Scientist: The target is an Activator of Hsp90 ATPase homologue 1/2-like C-terminal domain-containing protein from Balneolaceae, and the design is a 71-residue minibinder.

Target sequence: MKAKSFDIFHFLVIKKDKKEVFDAITKPEHLNNWWPLKSSGEPKVGSEYNFYFGEEYDWYAEVIESVTNTSFHVRMTKSDKDWNPTSFGFELNDAEDGTEVTFQHTGWPSCNTHFKTASYCWAILLKNLKEYVEHDTIVPFEARS

Starting binder sequence: SMKSMIRFYWRMFLKPYFAVNGENLSEEVKEAKQELMEAMENADDDDEEDQEELERLWNELLDAIMRQISQ

Structure prediction before any mutation:
């Protein structure tokens, strides 16, 4: 018997090629410019990523899928209680003027307040990713309010 | 609690957004952000009315940001 789950999906076009998008979502030196304060990891199945947002927000995930310039998915291994059973990731496809990005955050056990909030918050953050890749917009974490 | 959830998503998601857009935030976003910050200071984790108010203010801030992004 399969457990029921809820999934978040977002779709966007980033006007750069798949390699540039893939590098932005997988390389710590890029991740640190649009999302976490610090990070580590390699896009290789079985490898561990760290996403550091501060002392109380020091999260870890395991790479469960990685196809160069095409897909990257991780399963949370240490995170907030509501995120622990979940996975998130990206599927990249060529578009006429860039890359079609399908984002997913899957495996939520219920459609609770965290799930609903995460859906909005991902949309907001993915806009930052788009701006970073397309325009080299860098977001220093300490300057954030 | 709503406080702990808001702190989590603020840290992970909204701080990056505010850093990029801080000087260009719409008045609607600024007002919603300020109202939420004030409510966070005073809210009682065990008071249902406070939790409902935090949820309302949180959703108003997220909606305001989404409206600005859509312009």
């Amino acid at each position: 018997m399969k457990a029921k789950s809820f999934d978040i999906f977002h779709f966007l076009v980033i006007k750069k090629d798949k390699k540039e998008v893939f590098d932005a979502i997988t390389k710590p030196e890029h991740l640190n410019n649009w999302w976490p304060l610090k990070s580590s990891g390699e896009p290789k199945v079985g490898s561990e990523y760290n996403f550091y947002f501060g002392e109380e927000y020091d999260w870890y995930a395991e790479v469960i899928e990685s196809v160069t310039n095409t897909s990257f998915h991780v399963r949370m291994t240490k995170s907030d209680k509501d995120w622990n059973p979940t996975s998130f990731g990206f599927e990249l496809n060529d578009a006429e003027d860039g890359t079609e990005v399908t984002f997913q955050h899957t495996g939520w056990p219920s459609c609770n307040t965290h799930f609903k909030t995460a859906s909005y918050c991902w949309a907001i953050l993915l806009k930052n990713l788009k701006e970073y890749v397309e325009h080299d917009t860098i977001v220093p974490f300490e300057a954030r309010s | 609690s709503m406080k702990s959830m808001i702190r989590f998503y603020w840290r992970m998601f909204l701080k990056p957004y505010f850093a990029v857009n801080g000087e260009n935030l719409s008045e609607e976003v600024k007002e919603a952000k300020q109202e939420l910050m004030e409510a966070m200071e005073n809210a009682d984790d065990d008071d249902e009315e406070d939790q409902e108010e935090l949820e309302r203010l949180w959703n108003e801030l997220l909606d305001a940001i989404m409206r600005q992004i859509s312009q």

What is the site like?

Colleague: A target helix running through Thr117, Tyr120, Cys121 and Ile124 lies beside an aromatic patch of Trp35, Phe53, Tyr57, Trp59 and Trp83. The binder's first helix reaches both, while its third rests against the target helix. All structures and outcomes here come from computation, and none is measured experimentally. Each variant is compared with the parent, the best design so far.

Scientist: Take Phe8Tyr with Pro16Lys, in the binder's first helix. Phe8 sits against target Tyr57, Trp59, Asp80 and Trp83, and Pro16's backbone hydrogen-bonds to target Asn128.

Colleague: The variant scores far below the parent. Tyr8 hydrogen-bonds to target Trp59 but leaves Trp83. Lys16 trades Asn128 for bonds to the backbone of target Asn32 and Pro36, and lies against Trp34, Trp35 and Phe141. The new bonds apparently fail to compensate, though either edit could be responsible.

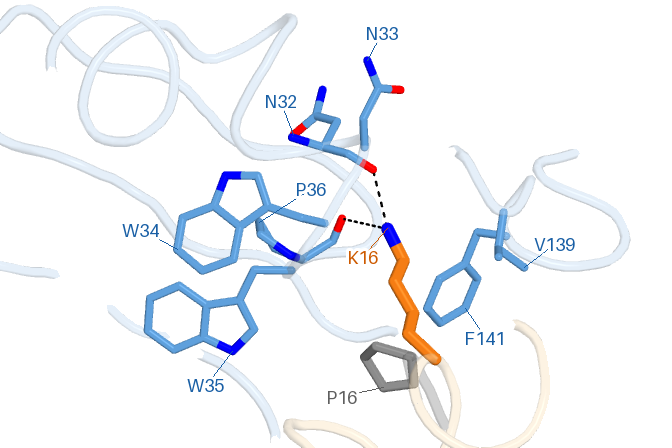
Pro16Lys near target Asn32, Trp34, Trp35, Pro36 and Phe141, with the old side chain gray, the new one orange and target residues blue. The close-ups each come from a single predicted structure, whose polar contacts are dashed; a bond that most other predictions lack is treated as absent in the text.

Scientist: What about Met66Trp, in the third helix? The methionine covers target Tyr120, Ala123 and Ile124.

Colleague: The modelled interface deteriorates. Trp66 touches only Ala123, so a rigid ring probably cannot follow this surface as the flexible chain does.

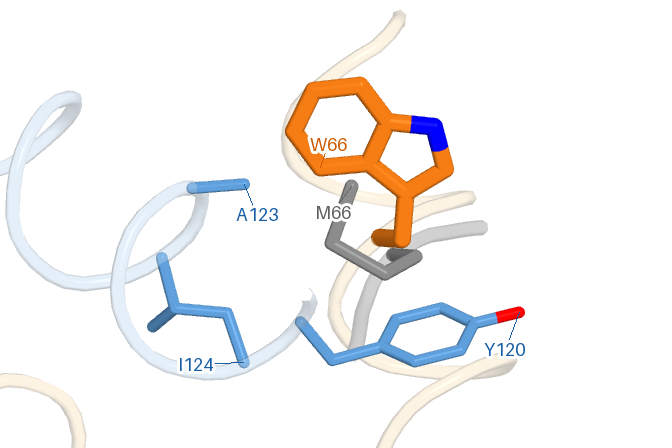
Met66Trp beside target Tyr120, Ala123 and Ile124.

Scientist: Leu14, in the first helix, contacts target Ile124. How does Leu14Phe fare?

Colleague: It scores far below the parent. Phe14 adds target Cys121, but binder Tyr9 stops packing against target Trp83, binder Arg11 against target Phe53, and binder Asp63 loses its bond to target Tyr120. The extra bulk seems to disturb both helices.

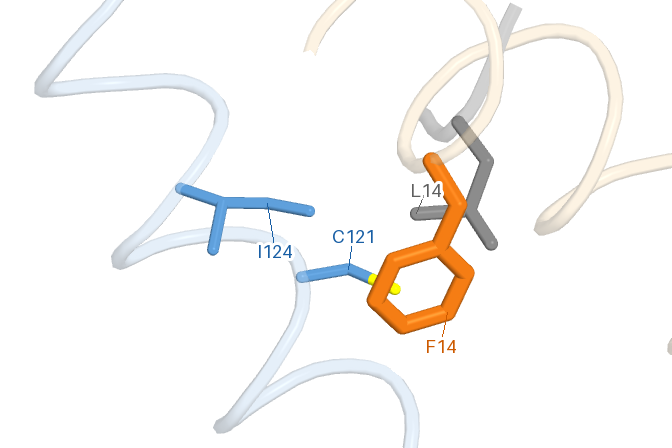
Leu14Phe with target Cys121 and Ile124.

Scientist: Its neighbour Phe13 nestles among target Trp35, Trp83, Cys121, Trp122 and Leu125. What does Phe13Leu do?

Colleague: The modelled interface deteriorates sharply. Leu13 keeps Cys121 and Leu125 but reaches none of the three tryptophans. This pocket likely needs the length and flat face of an aromatic ring.

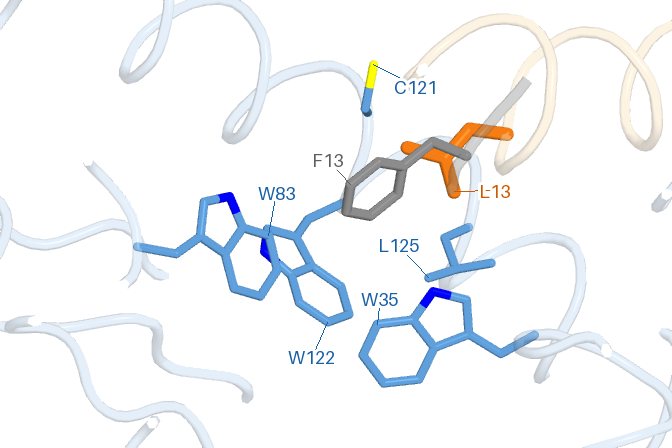
Phe13Leu among target Trp35, Trp83, Cys121, Trp122 and Leu125.

Scientist: And Arg11Trp with Pro16His? Arg11 lies along target Phe53 and Tyr57 and bonds to Phe53's backbone, while Pro16 has its backbone bond to target Asn128.

Colleague: The pair scores below the parent. Trp11 retains the bond and Tyr57, but packs against target Phe141 instead of Phe53. His16 bonds to Asn128 and touches target Val139 and Arg144. Binder Met66 also loses target Ile124. The lost packing may matter, but the two edits cannot be separated.

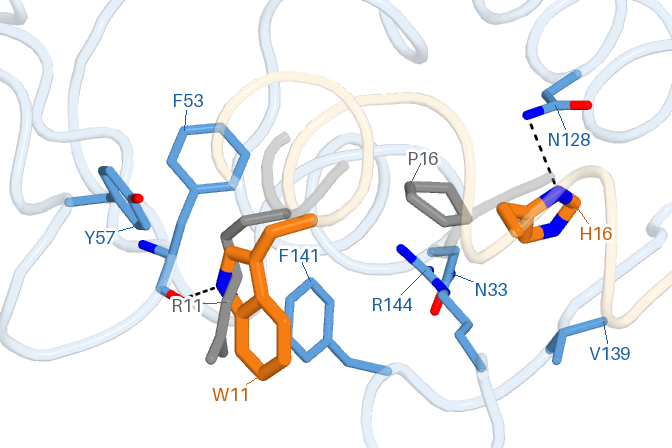
Arg11Trp and Pro16His with target Phe53, Tyr57, Asn128, Val139, Phe141 and Arg144.

Scientist: At the start of the binder, Met2 just grazes target Thr113. What comes of Met2Arg?

Colleague: It scores about level with the parent, which stays. Arg2 finds no lasting contact, and although binder Trp58 picks up target Cys121, this peripheral position seems to contribute little.

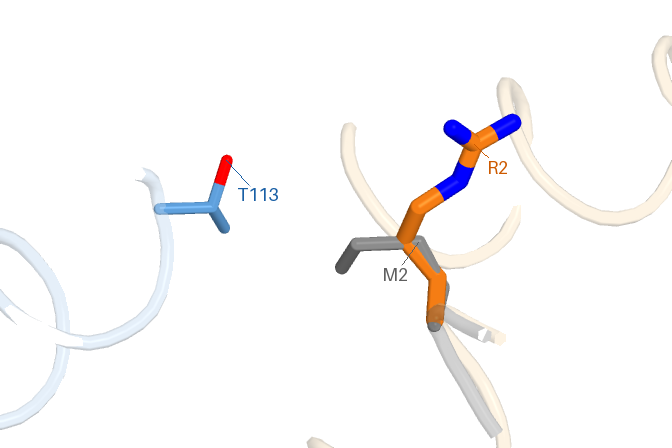
Met2Arg near target Thr113.

Scientist: Ile65, in the third helix, leans on target Ile124. How about Ile65Lys?

Colleague: That scores far below the parent, and the binder shifts on the target. Lys65 meets target Tyr120 instead. Binder Ser4 gains bonds to target Tyr57, but binder Phe8 leaves target Asp80 and Trp83 for Phe53. A charged side chain is probably a poor partner for the nonpolar Ile124.

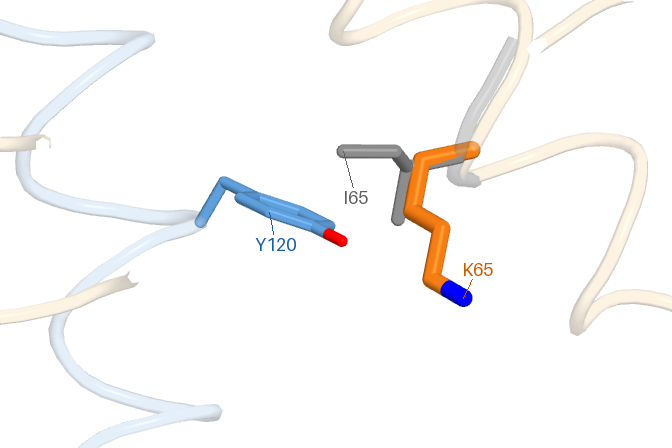
Ile65Lys near target Tyr120, with the old binder laid onto the new pose.

Scientist: In the first helix, Met12 touches target Phe53 and Trp59, and its backbone bonds to target Trp35. What happens with Met12Ile?

Colleague: The modelled interface improves, and this variant becomes the parent. Ile12 keeps those interactions and adds packing against Trp35 and Tyr57, while binder Phe8 gains target His114. The compact, branched side chain seems to fit more snugly among the rings.

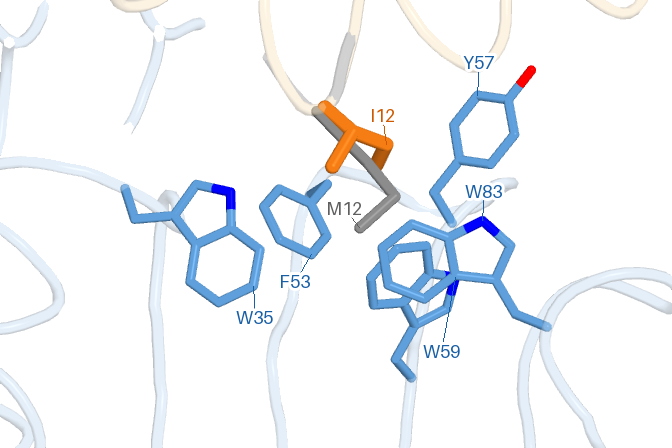
Met12Ile among target Trp35, Phe53, Tyr57, Trp59 and Trp83.

Scientist: Binder Tyr9 hydrogen-bonds to target Trp83 and His114, and packs against both as well as Thr117, Ala118 and Cys121. What about Tyr9Leu?

Colleague: It scores below the new parent. Leu9 still touches His114, Thr117 and Cys121, but has no hydroxyl to form bonds. Binder Trp58 also loses its bond to Thr117. Tyrosine likely suits this spot by supplying both a broad ring and a polar tip.

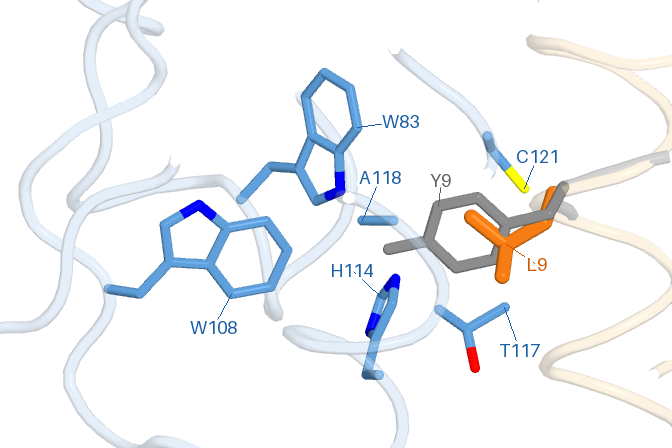
Tyr9Leu with target Trp83, His114, Thr117, Ala118 and Cys121.

Scientist: In this parent, Phe13 contacts target Trp83, Cys121, Trp122 and Leu125. How does Phe13Ile compare?

Colleague: The modelled interface deteriorates. Ile13 touches target Cys121, Ile124 and Leu125 but no tryptophan, and binder Phe8 loses target Asp80, Trp83 and His114. As with leucine, being hydrophobic appears insufficient without the ring's reach.

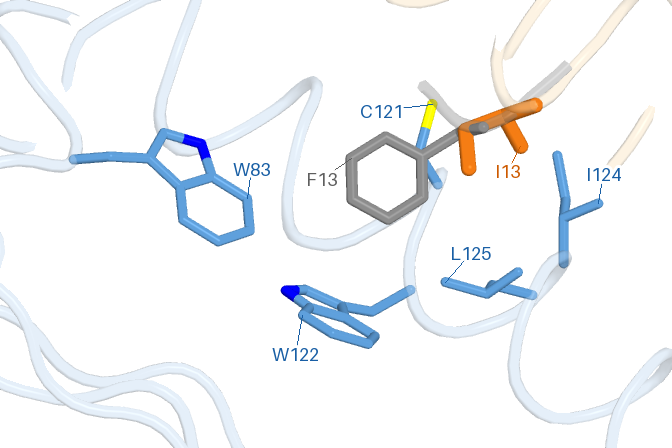
Phe13Ile with target Trp83, Cys121, Trp122, Ile124 and Leu125.

Scientist: And Ile65Lys on the parent carrying Ile12? Ile65 still rests on target Ile124.

Colleague: Again it scores far below the parent. Lys65 only brushes target Tyr120, and binder Phe8 loses target Asp80, Trp83 and His114. Seeing this in two backgrounds suggests that nonpolar contact here helps seat the whole binder.

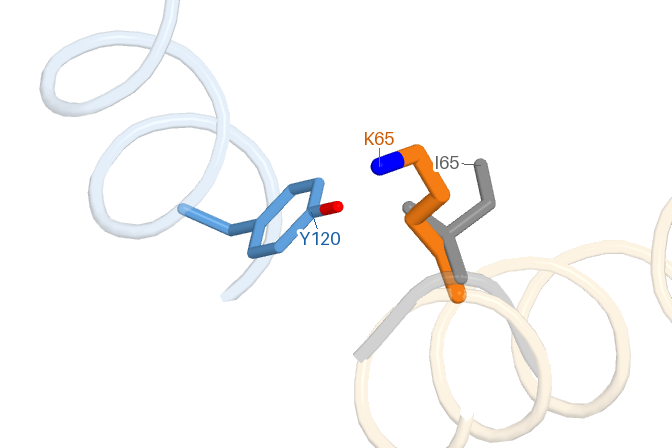
Ile65Lys beside target Tyr120, with the old binder superposed on the new pose.

Scientist: Tyr17, in the first helix, also meets target Ile124. What does Tyr17Leu give?

Colleague: A large deterioration of the modelled interface. Leu17 still touches Ile124, so the local contacts do not explain it. Binder Phe8 slips from target Asp80, Trp83 and His114 toward Phe53, hinting that the tyrosine helps position the helix.

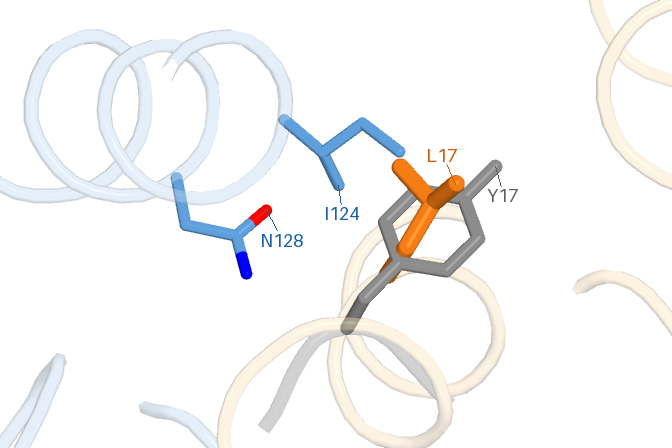
Tyr17Leu near target Ile124 and Asn128.

Scientist: Further along that helix, Val20 touches target Thr137 and Val139. How does Val20Tyr do?

Colleague: It scores below the parent. Tyr20 keeps both contacts and adds packing and a hydrogen bond with target Glu131. The contacts offer no clear reason, but an extra bond evidently does not guarantee a gain.

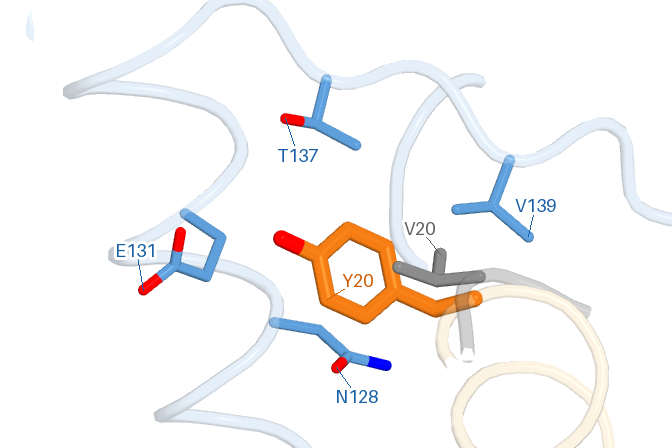
Val20Tyr with target Asn128, Glu131, Thr137 and Val139.

Scientist: Binder Asn59, in the third helix, makes no lasting contact with the target. What about Asn59Phe?

Colleague: The variant scores above the parent and replaces it. Phe59 spreads over target Thr113, Lys116, Thr117 and Tyr120. Binder Leu62 gains Thr117 and binder Asp63 packs against Tyr120, although binder Met5 loses Thr117 and binder Phe8 loses target His114. The ring probably helps by covering an unused stretch of the target helix.

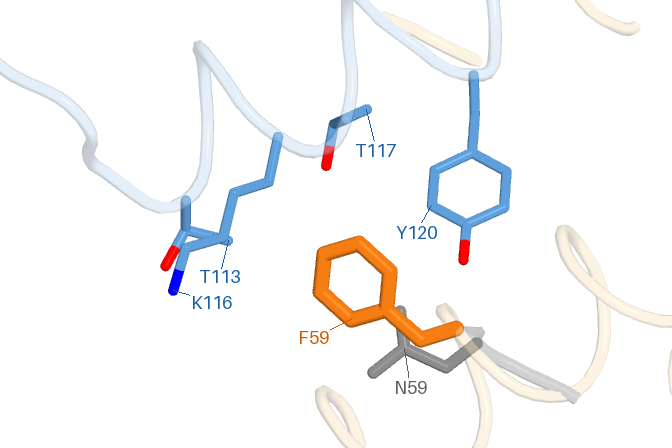
Asn59Phe with target Thr113, Lys116, Thr117 and Tyr120.

Scientist: With that phenylalanine on target Thr113, Lys116, Thr117 and Tyr120, what does Phe59Glu do?

Colleague: The modelled interface deteriorates. Glu59 makes no stable contact, even with the oppositely charged Lys116, and the extra packing by binder Leu62 and Asp63 disappears. Since asparagine also fails to engage, this spot appears to reward nonpolar surface.

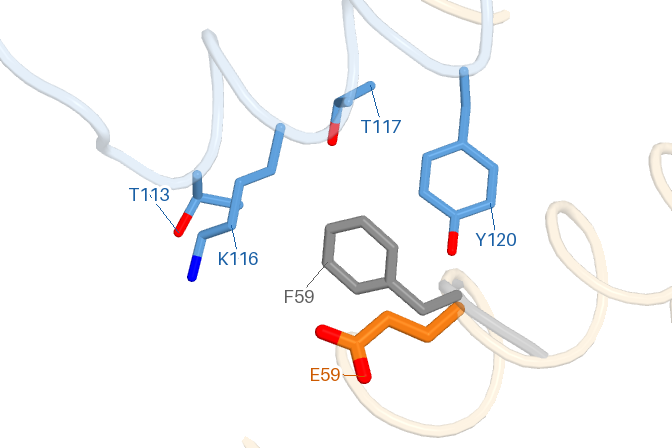
Phe59Glu near target Thr113, Lys116, Thr117 and Tyr120.

Scientist: Consider Glu55Ile with Leu62Ile in the same helix. Glu55 skims target Thr113, and Leu62 contacts target Thr117 and Tyr120.

Colleague: Together they score below the parent. Ile55 has no steady partner, and Ile62 keeps only Tyr120. Binder Asp63 loses Tyr120, and binder Pro16 loses its bond to target Asn128. Branching close to the backbone may fit poorly at position 62, but neither edit is tested alone.

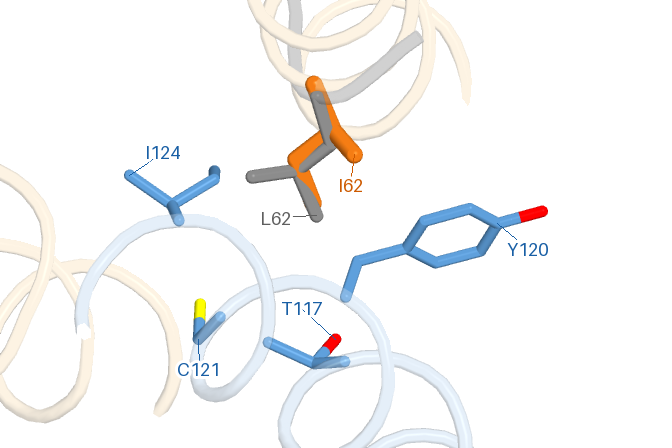
Leu62Ile with target Thr117, Tyr120, Cys121 and Ile124.

Scientist: Binder Asp63 hydrogen-bonds to target Tyr120 and packs against it. And Asp63Glu?

Colleague: The modelled interface is essentially unchanged, so the parent stays. Glu63 makes the same contacts, suggesting that a carboxylate can reach the tyrosine from either length of side chain.

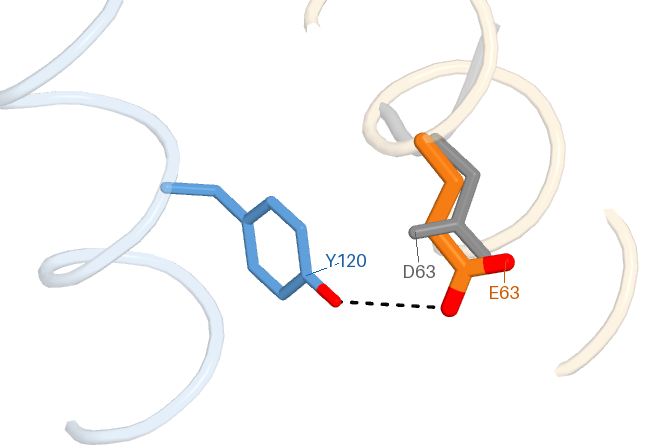
Asp63Glu beside target Tyr120.

Scientist: What about Met5Leu with Phe8Met, in the first helix? Met5 touches target Thr113 and His114, and Phe8 touches target Tyr57, Trp59, Asp80 and Trp83.

Colleague: The modelled interface improves, and both edits are carried forward. Leu5 keeps both contacts and adds target Thr117. Met8 keeps all but Trp83, and binder Ala19 now reaches target Ala143. The helix may settle more comfortably, though neither edit can take the credit alone.

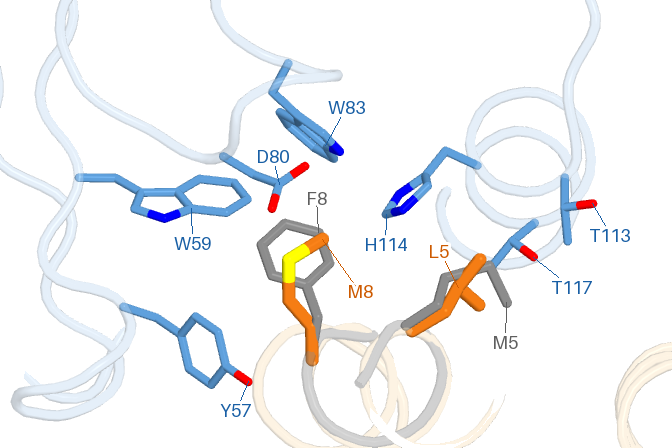
Met5Leu and Phe8Met with target Tyr57, Trp59, Asp80, Trp83, Thr113, His114 and Thr117.

Scientist: Which design is best overall?

Colleague: The one combining Met5Leu, Phe8Met, Met12Ile and Asn59Phe. It scores far above the starting design and its interface is confidently predicted, though whether it really binds is unknown.

Final binder sequence: SMKSLIRMYWRIFLKPYFAVNGENLSEEVKEAKQELMEAMENADDDDEEDQEELERLWFELLDAIMRQISQ

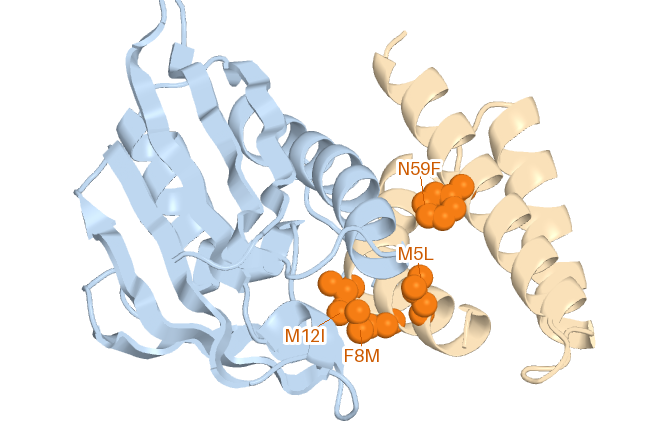
The whole final complex, with the target pale blue, the binder pale orange and side chains that differ from the start as orange spheres.

Scientist: So what does this target want from a binder?

Colleague: In the binder's first helix, the predictions favor Phe13 in the tryptophan-lined pocket, Tyr9 bonding to target Trp83 and His114, and a compact, branched Ile12 among the aromatic rings. Leu5 and Met8 are favored as a pair. Around target Ile124, they favor binder Leu14, Tyr17 and a nonpolar Ile65. The third helix does best with an aromatic ring at 59 and a flexible Met66, while either acidic residue serves at 63 to bond with target Tyr120.

They disfavor swapping the rings at binder positions 9, 13 or 17 for smaller aliphatic side chains, putting bulky aromatics at 14, 20 or 66, and placing lysine at 65 or glutamate at 59. Across these variants, the predictions favor close nonpolar packing that leaves the existing hydrogen bonds intact.